# Side-chain swaps in a nanobody against an AcrR family regulator

The target is an AcrR family transcriptional regulator from Actinomycetes: MTETRGKPSARRADLVRIAAELFAERGYRATTVRHIGDAAGVLSGSLYHHFDSKETILDELLSSYLDELLTTYREIAGAEPVTALRGLVTEAFRSLGEHRAAITVLQNERTYLRSLPRFGYLTKADDEVRRIWTTVLRDGIEAGAFRADLDPAITYRFLRDSVWVAVRWFRQDGRLSPEELAEQYLKMILDGITA

The starting binder is a nanobody (VHH) of 121 residues: EVQLVESGGGVVQPGGSLRLSCAASGFTFSWYRMSWVRQAPGKGPEWVSSIYSLFGRTLYADSVKGRFTISRDNSKNTLYLQMNSLRPEDTALYYCARDRGSLFYFYFDVSSQGTLVTVSS

Predicted starting complex, target first:
Amino acid sequence: MTETRGKPSARRADLVRIAAELFAERGYRATTVRHIGDAAGVLSGSLYHHFDSKETILDELLSSYLDELLTTYREIAGAEPVTALRGLVTEAFRSLGEHRAAITVLQNERTYLRSLPRFGYLTKADDEVRRIWTTVLRDGIEAGAFRADLDPAITYRFLRDSVWVAVRWFRQDGRLSPEELAEQYLKMILDGITA
Amino acid sequence: EVQLVESGGGVVQPGGSLRLSCAASGFTFSWYRMSWVRQAPGKGPEWVSSIYSLFGRTLYADSVKGRFTISRDNSKNTLYLQMNSLRPEDTALYYCARDRGSLFYFYFDVSSQGTLVTVSS
């Protein structure tokens, strides 16, 4: 198997990265194309060679993040239910480190963005994530690995909300790595849901 | 076994068009971002274009934007590259790849062997 790693067109990806940090720090609606140009060291006109609007920049950021997340979740969910649950949790915490800006924007702007037709895929992605997690939980109940008295939908809501809110307090330079945090989280919940 | 098999290369005059195809097997094609890469004689690999699976987003290298169109048909497990307004500098070995990278880097874990595209009079 031949593997190749590298960066895509460095300039476009760098502009999205810079814009993402500004969207997370200042808020999406408060960030202007000029703010992005200033942070990137280019004139606003140069940005328009790459993107027709800041909406296009946000769309690239969010659709790329969600596409990566769903691909990874689908692969993980094919394992045995306990292994799959551990994998989903671990990957969710890794995402908080790897995609902090995208997740922060989603946490802060989701209601506004869901009202825009261009971002209709946010609902579709949310539905697919929910389906993946609840299927793993349901399969684990059927296999006897998880307690039979759990409600998969309610259990998923607790898992989702407790994991994703961590973007607000998790620090990359803190005491625990995302993987170590995931292990603490899993230690806390597995005795509560295993049969 | 995971396989990517490309076709559609050939010799074409400047300004002409070609359509490349890439048939995928051995994995769930619809789950993955797919890319086209080219390698010109005496040069290293150059990323050309990518297409996301779930949201249909396409990305292009500046050198091909407006002339090339990437597309996919998940029901046929096939990736396409429509190349229009071809120039001599587009001459290269073109191959397709399954892309496991992110927005900020590419990581091609499976590639086809390549099909030669020659643009000359």
């Amino acid at each position: 198997m031949t593997e190749t790693r590298g960066k895509p067109s460095a300039r476009r990806a760098d502009l999205v990265r810079i814009a993402a940090e500004l969207f997370a720090e200042r808020g999406y609606r408060a960030t202007t194309v000029r703010h992005i140009g200033d942070a990137a060291g280019v004139l606003s006109g140069s940005l328009y060679h790459h993107f027709d609007s800041k909406e296009t920049i946000l769309d690239e950021l969010l659709s790329s993040y969600l596409d990566e997340l769903l691909t990874t979740y689908r692969e993980i969910a094919g394992a045995e239910p306990v292994t799959a649950l551990r994998g989903l949790v671990t990957e969710a915490f890794r995402s908080l480190g790897e995609h902090r800006a995208a997740i922060t924007v989603l946490q802060n702007e989701r209601t506004y963005l869901r009202s825009l037709p261009r971002f209709g895929y946010l609902t579709k992605a949310d539905d697919e994530v929910r389906r993946i997690w609840t299927t793993v939980l349901r399969d684990g109940i059927e296999a006897g690995a998880f307690r039979a008295d759990l409600d998969p939908a309610i259990t998923y809501r607790f898992l989702r909300d407790s994991v994703w809110v961590a973007v607000r307090w998790f620090r990359q330079d803190g005491r625990l790595s995302p993987e170590e945090l995931a292990e603490q989280y899993l230690k806390m919940i597995l005795d509560g849901i295993t049969a | 076994e995971v396989q990517l098999v490309e076709s559609g290369g050939g010799v074409v005059q400047p300004g002409g068009s070609l359509r490349l195809s890439c048939a995928a097997s051995g994995f769930t094609f619809s789950w993955y971002r797919m890319s086209w890469v080219r390698q010109a004689p005496g040069k290293g690999p150059e990323w050309v274009s990518s297409i996301y699976s779930l949201f249909g987003r396409t990305l292009y290298a500046d050198s091909v934007k407006g002339r090339f169109t990437i597309s996919r048909d998940n029901s046929k497990n096939t990736l396409y590259l429509q190349m229009n307004s071809l120039r001599p500098e587009d001459t290269a070995l073109y191959y397709c790849a399954r892309d496991r990278g992110s927005l900020f880097y590419f990581y091609f874990d499976v590639s086809s062997q390549g099909t030669l595209v020659t643009v000359s009079s």

The site is largely helical. The target presents an acidic run (D59, E60, D67, E68 and E75), a small nonpolar patch around A13 and V16, and its N-terminal stretch, M1 to P8. Residues are numbered sequentially along each chain, without an antibody numbering scheme.

All structures and binding outcomes here come from computational models of the complex, not from measurements. Each variant is made from and compared with the baseline, the best design up to that point.

## S53->A and L103->I

With S53->A and L103->I, predicted affinity increases. Alanine lacks the serine hydroxyl, but hydrogen bonding to the target's D67 continues through the backbone. Isoleucine keeps leucine's contacts with the target's V16 and S64, adds E60, and shifts a backbone hydrogen bond from E68 to S64. The binder's R33 also gains a salt bridge to the target's D67. Neither swap can be credited alone, and both enter the baseline.

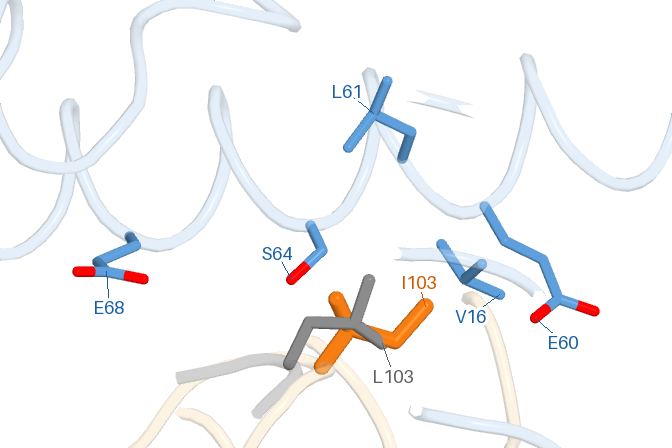
L103->I, with the old side chain gray, the new one orange and target residues, including V16, E60 and S64, blue. In every panel, a dashed line is a polar contact in that particular model; the description keeps to bonds found in a majority of the models.

## W31->P and F55->G

Combining W31->P with F55->G brings a large predicted loss. In the baseline, the tryptophan lies against the target's R74 and makes a backbone hydrogen bond to T71, while the phenylalanine meets the target's Y121. The variant cannot be placed reliably, so its contacts are unknown. Losing two aromatic surfaces may be responsible, as may the altered backbone flexibility. Neither swap is kept.

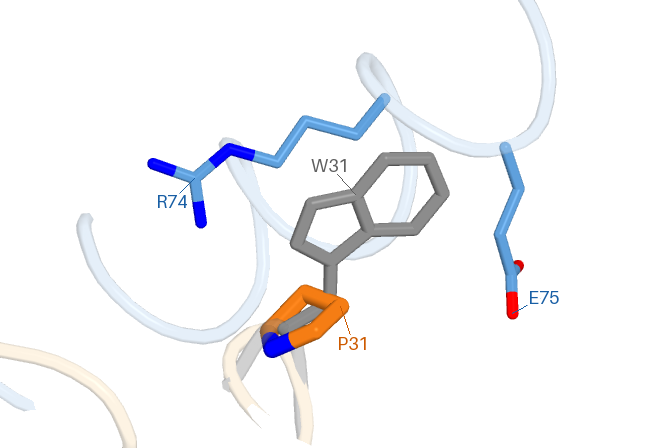
W31->P, laid onto the earlier design's pose, beside the target's R74 and E75.

## Y32->F and S102->Y

The variant carrying Y32->F and S102->Y is a much poorer predicted binder and is set aside. The binder's Y32 rests against the target's T71 and E75 and hydrogen bonds to the latter, while its S102 only grazes the target's S64 and E68. No trustworthy binding geometry emerges after the swaps. Phenylalanine lacks the hydrogen-bonding hydroxyl, and tyrosine may be too bulky at 102.

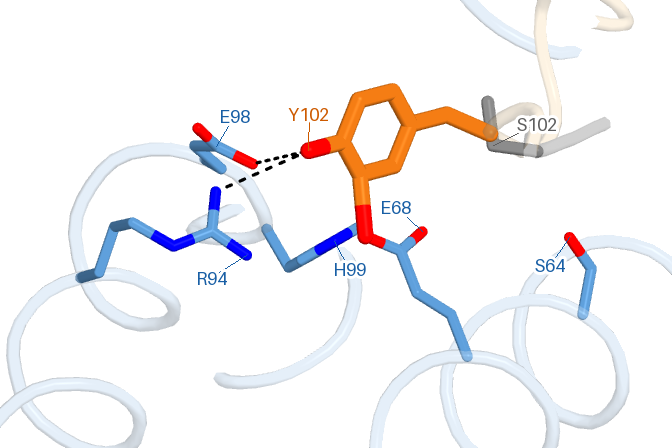
S102->Y, with target residues including S64 and E68.

## Y32->E and F108->V

Y32->E with F108->V comes out far behind in the prediction, leaving the baseline unchanged. The new contacts are uncertain, but glutamate would bring a negative charge near the target's E75, where repulsion is plausible. Valine removes a ring that touches the target's T4, although the backbone hydrogen bond there needs no particular side chain.

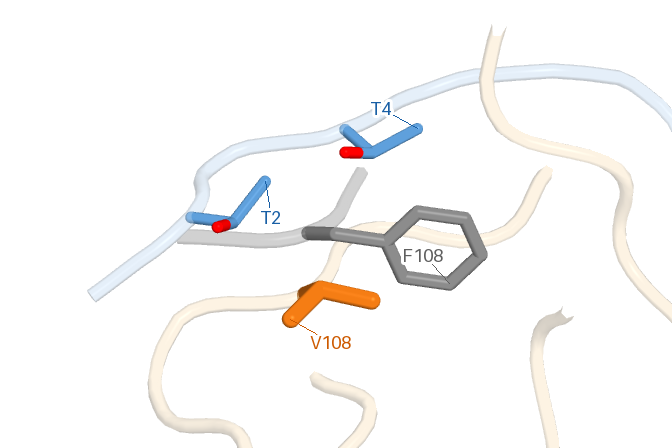
F108->V beside the target's T2 and T4.

## I103->H

The modelled interaction gets much weaker with I103->H alone. Isoleucine fits against the target's V16, E60 and S64, whereas the histidine variant finds no dependable position. A flat, polar ring probably suits the surface around that valine less well than a branched hydrocarbon does. Isoleucine stays.

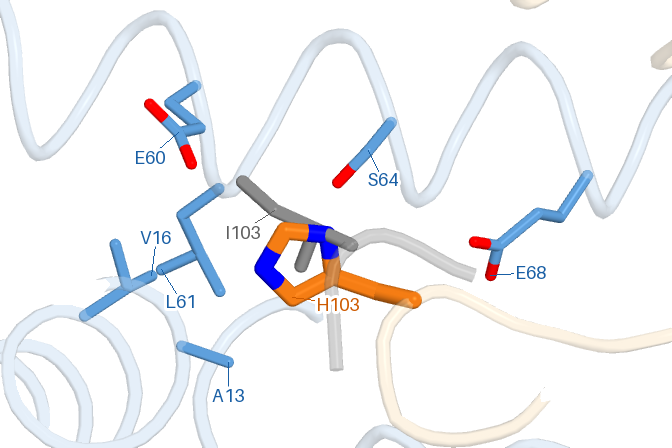
I103->H among target residues including V16, E60 and S64.

## Y107->R

Y107->R gives a large predicted gain and joins the baseline. Both side chains lie along the target's E3 and R5, but arginine loses the hydrogen bond to E3 and sits near the like charge of R5. Elsewhere, the binder's F104 picks up the target's L61. The local contacts do not explain so large a gain, though added positive charge might suit this acidic site.

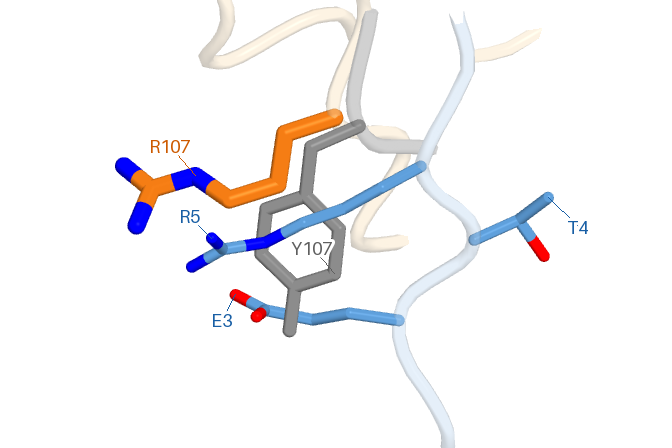
Y107->R beside the target's E3, T4 and R5.

## S102->P

Predicted affinity decreases sharply with S102->P, so serine remains. It makes only glancing contact with the target's S64 and E68, yet its replacement leaves the model unsure where the binder sits. Proline restricts the backbone and may distort the loop that presents the binder's I103 and F104.

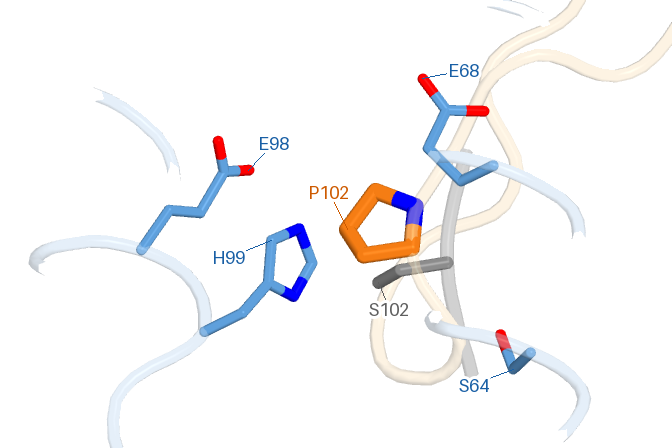
S102->P with the target's S64, E68, E98 and H99.

## S102->R and R107->Y

Together, S102->R and R107->Y produce a large predicted loss and are dropped. No reliable complex is available to inspect. Restoring tyrosine beside the target's E3 and R5 reverses a favorable swap, which probably accounts for some of the loss. Arginine may also fit poorly at the lightly contacting position 102, but its effect is not isolated.

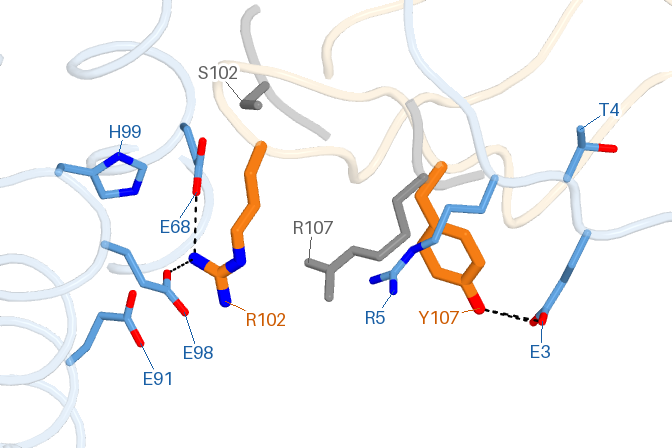
R107->Y and S102->R, with target residues including E3, R5 and E68.

## R100->N and G101->H

R100->N plus G101->H makes a far poorer predicted binder, and the baseline holds. Asparagine cannot reproduce arginine's salt bridge to the target's E75. The glycine merely skims the target's E68, but may give the loop room to turn. With the variant's placement unresolved, either explanation remains possible.

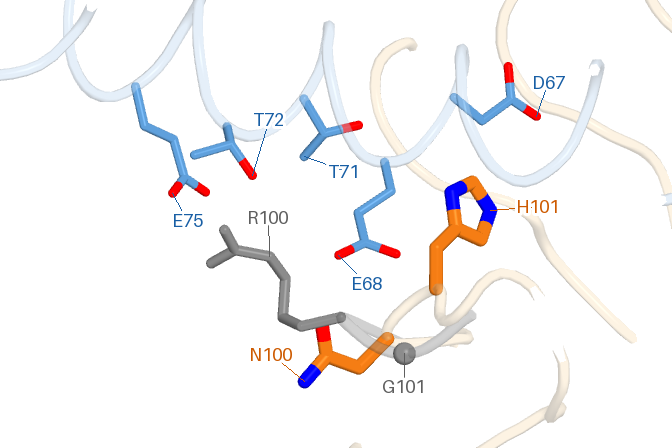
G101->H and R100->N, with target residues including E68, T72 and E75.

## Y32->V and G101->I

After Y32->V and G101->I, the modelled interaction is much weaker, and neither is carried forward. Valine has neither the reach nor the hydroxyl that tyrosine offers the target's T71 and E75. Isoleucine adds bulk where glycine scarcely meets the target's E68. Either could be costly, but the modelled complex is too uncertain to tell.

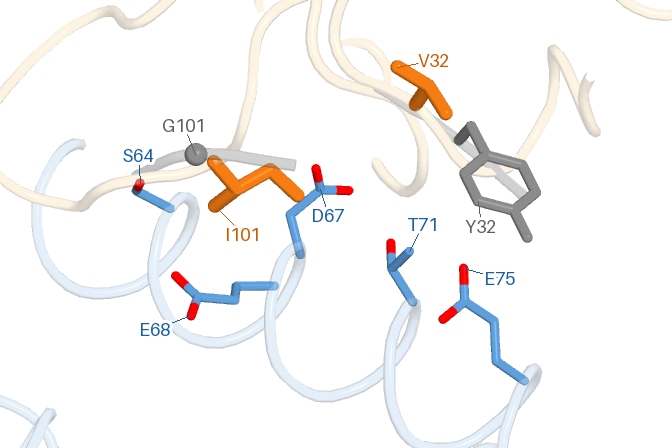
G101->I and Y32->V, with target residues including E68, T71 and E75.

## F104->Y and F106->W

F104->Y and F106->W leave predicted affinity about level. Tyrosine retains contact with the target's V16 and R17 but loses L61. Tryptophan keeps the backbone hydrogen bond to the target's G6, extends over T4 and R5, and bonds to the backbone of K7. Meanwhile, the binder's F108 stops resting on the target's T4. Gains and losses may cancel, and the baseline keeps both phenylalanines.

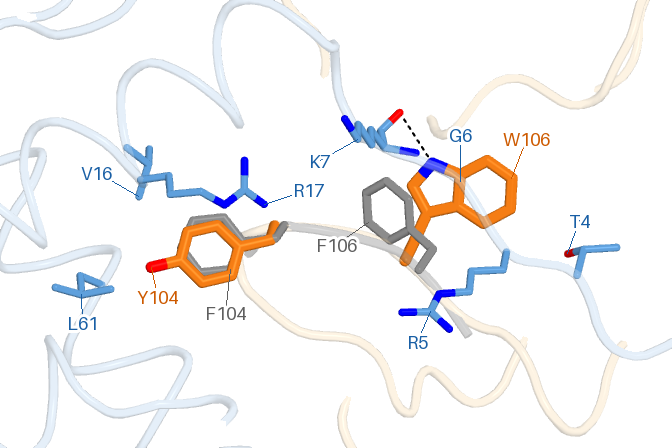
F106->W and F104->Y, with target residues including G6, K7, V16 and R17.

## F104->D

On its own, F104->D falls far behind in the prediction and is not retained. The ring covers the target's V16, R17 and L61, whereas aspartate only brushes K7, P8 and A13. A short, charged side chain is probably a poor match for this partly nonpolar patch. The binder's R33 also loses its bonds to the target's S64 and D67, and extra contacts from the binder's L54 and F55 do not compensate.

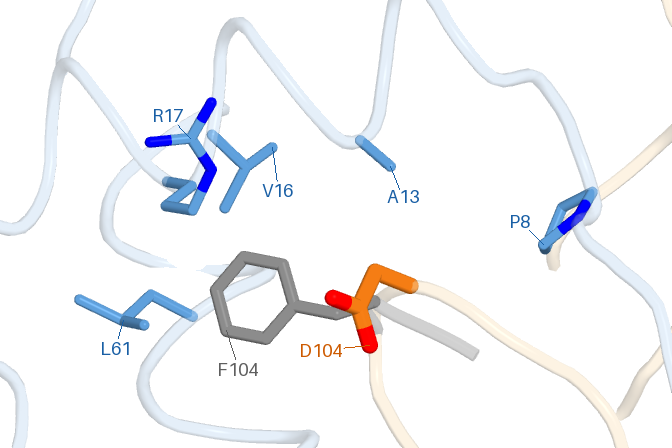
F104->D among target residues including V16, R17 and L61.

## R57->K and F108->Y

R57->K with F108->Y yields a better predicted binder, which becomes the baseline. Lysine preserves the salt bridge to the target's D59 and the contact with S63, but gives up E60 and the hydrogen bond to S63. Tyrosine makes no lasting contact, where phenylalanine holds the target's T4.

Elsewhere, the binder's R33 loses a hydrogen bond to the target's S64, and the binder's W47 leaves the target's P8. However, the binder's R100 gains a salt bridge to the target's E68 and a hydrogen bond to T72. These may outweigh the losses, though neither swap can be singled out.

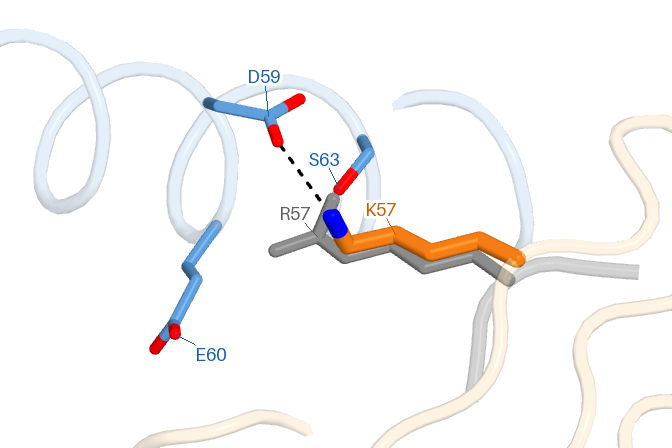
R57->K beside the target's D59, E60 and S63.

## Y52->D

A large predicted loss follows Y52->D, so tyrosine stays. Its ring spans the target's S63, S64 and D67, while aspartate reaches only D67, setting two negative charges together. Repulsion and reduced surface contact probably both matter. The binder's R100 also loses its links to the target's E68 and T72, suggesting that the disturbance spreads.

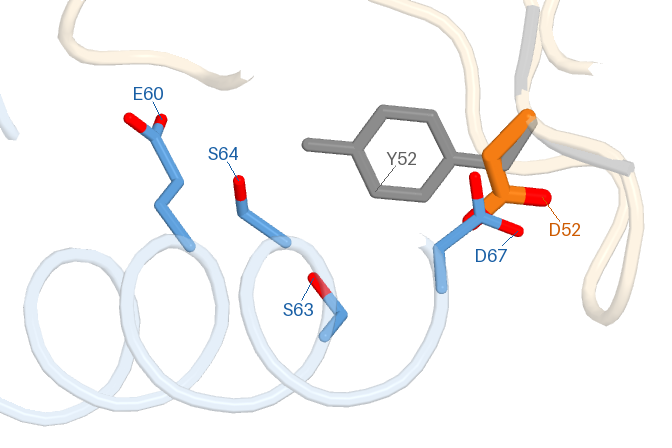
Y52->D with the target's E60, S63, S64 and D67.

## W31->Q and R33->T

With W31->Q and R33->T, predicted affinity decreases greatly, and the baseline stands. Glutamine still touches the target's R74, but the backbone hydrogen bond to T71 disappears. Threonine offers the target's D67 a hydrogen bond in place of a salt bridge. The binder's R100 again lets go of the target's E68 and T72, and a new salt bridge from the binder's D62 to the target's R12 does not make up the difference.

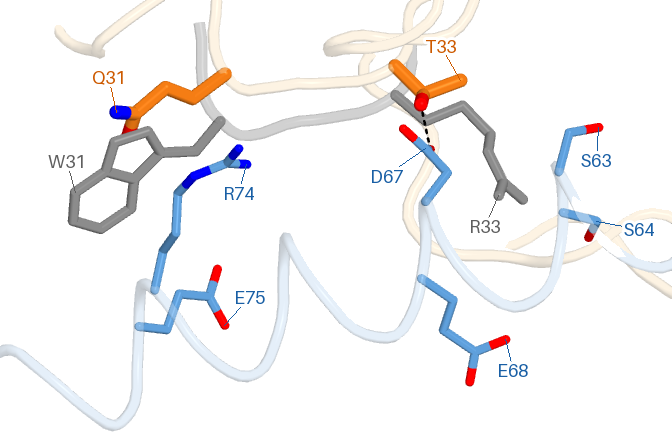
W31->Q and R33->T, with target residues including S64, D67 and R74.

## What this target wants from a binder

The best design carries S53->A, R57->K, L103->I, Y107->R and F108->Y. It is a far better predicted binder than the start, with a confidently modelled interface.

Its sequence is: EVQLVESGGGVVQPGGSLRLSCAASGFTFSWYRMSWVRQAPGKGPEWVSSIYALFGKTLYADSVKGRFTISRDNSKNTLYLQMNSLRPEDTALYYCARDRGSIFYFRYDVSSQGTLVTVSS

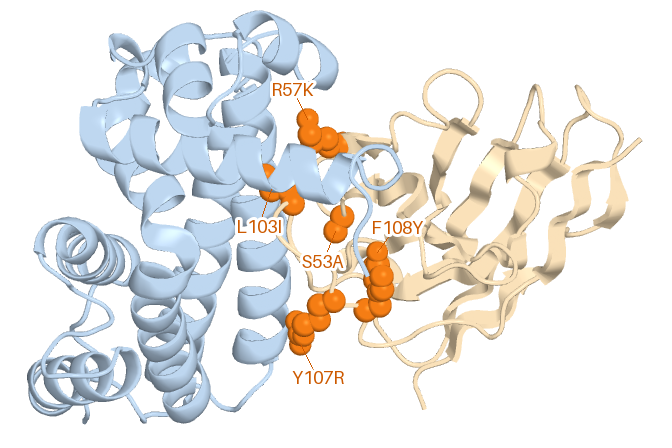
The final complex, with the target pale blue, the binder pale orange and the side chains that differ from the start as orange spheres.

The predictions favor positive side chains facing the acidic helical surface: binder R33 at target D67, binder K57 at target D59, and binder R100 at target E68 and E75. They favor keeping the binder's aromatic W31, Y32, Y52 and F55, although only Y52 is tested alone. Around the target's V16, they prefer an aliphatic side chain at binder position 103 and an aromatic one at 104. Arginine is favored over tyrosine at 107, even though the final interface shows no steady contact with the target's N-terminal stretch.

The predictions argue against aspartate at binder positions 52 and 104, histidine at 103 and proline at 102. Paired swaps also suggest, less firmly, keeping 101 and 102 small, since residues that hardly meet the target may still shape the loop that does.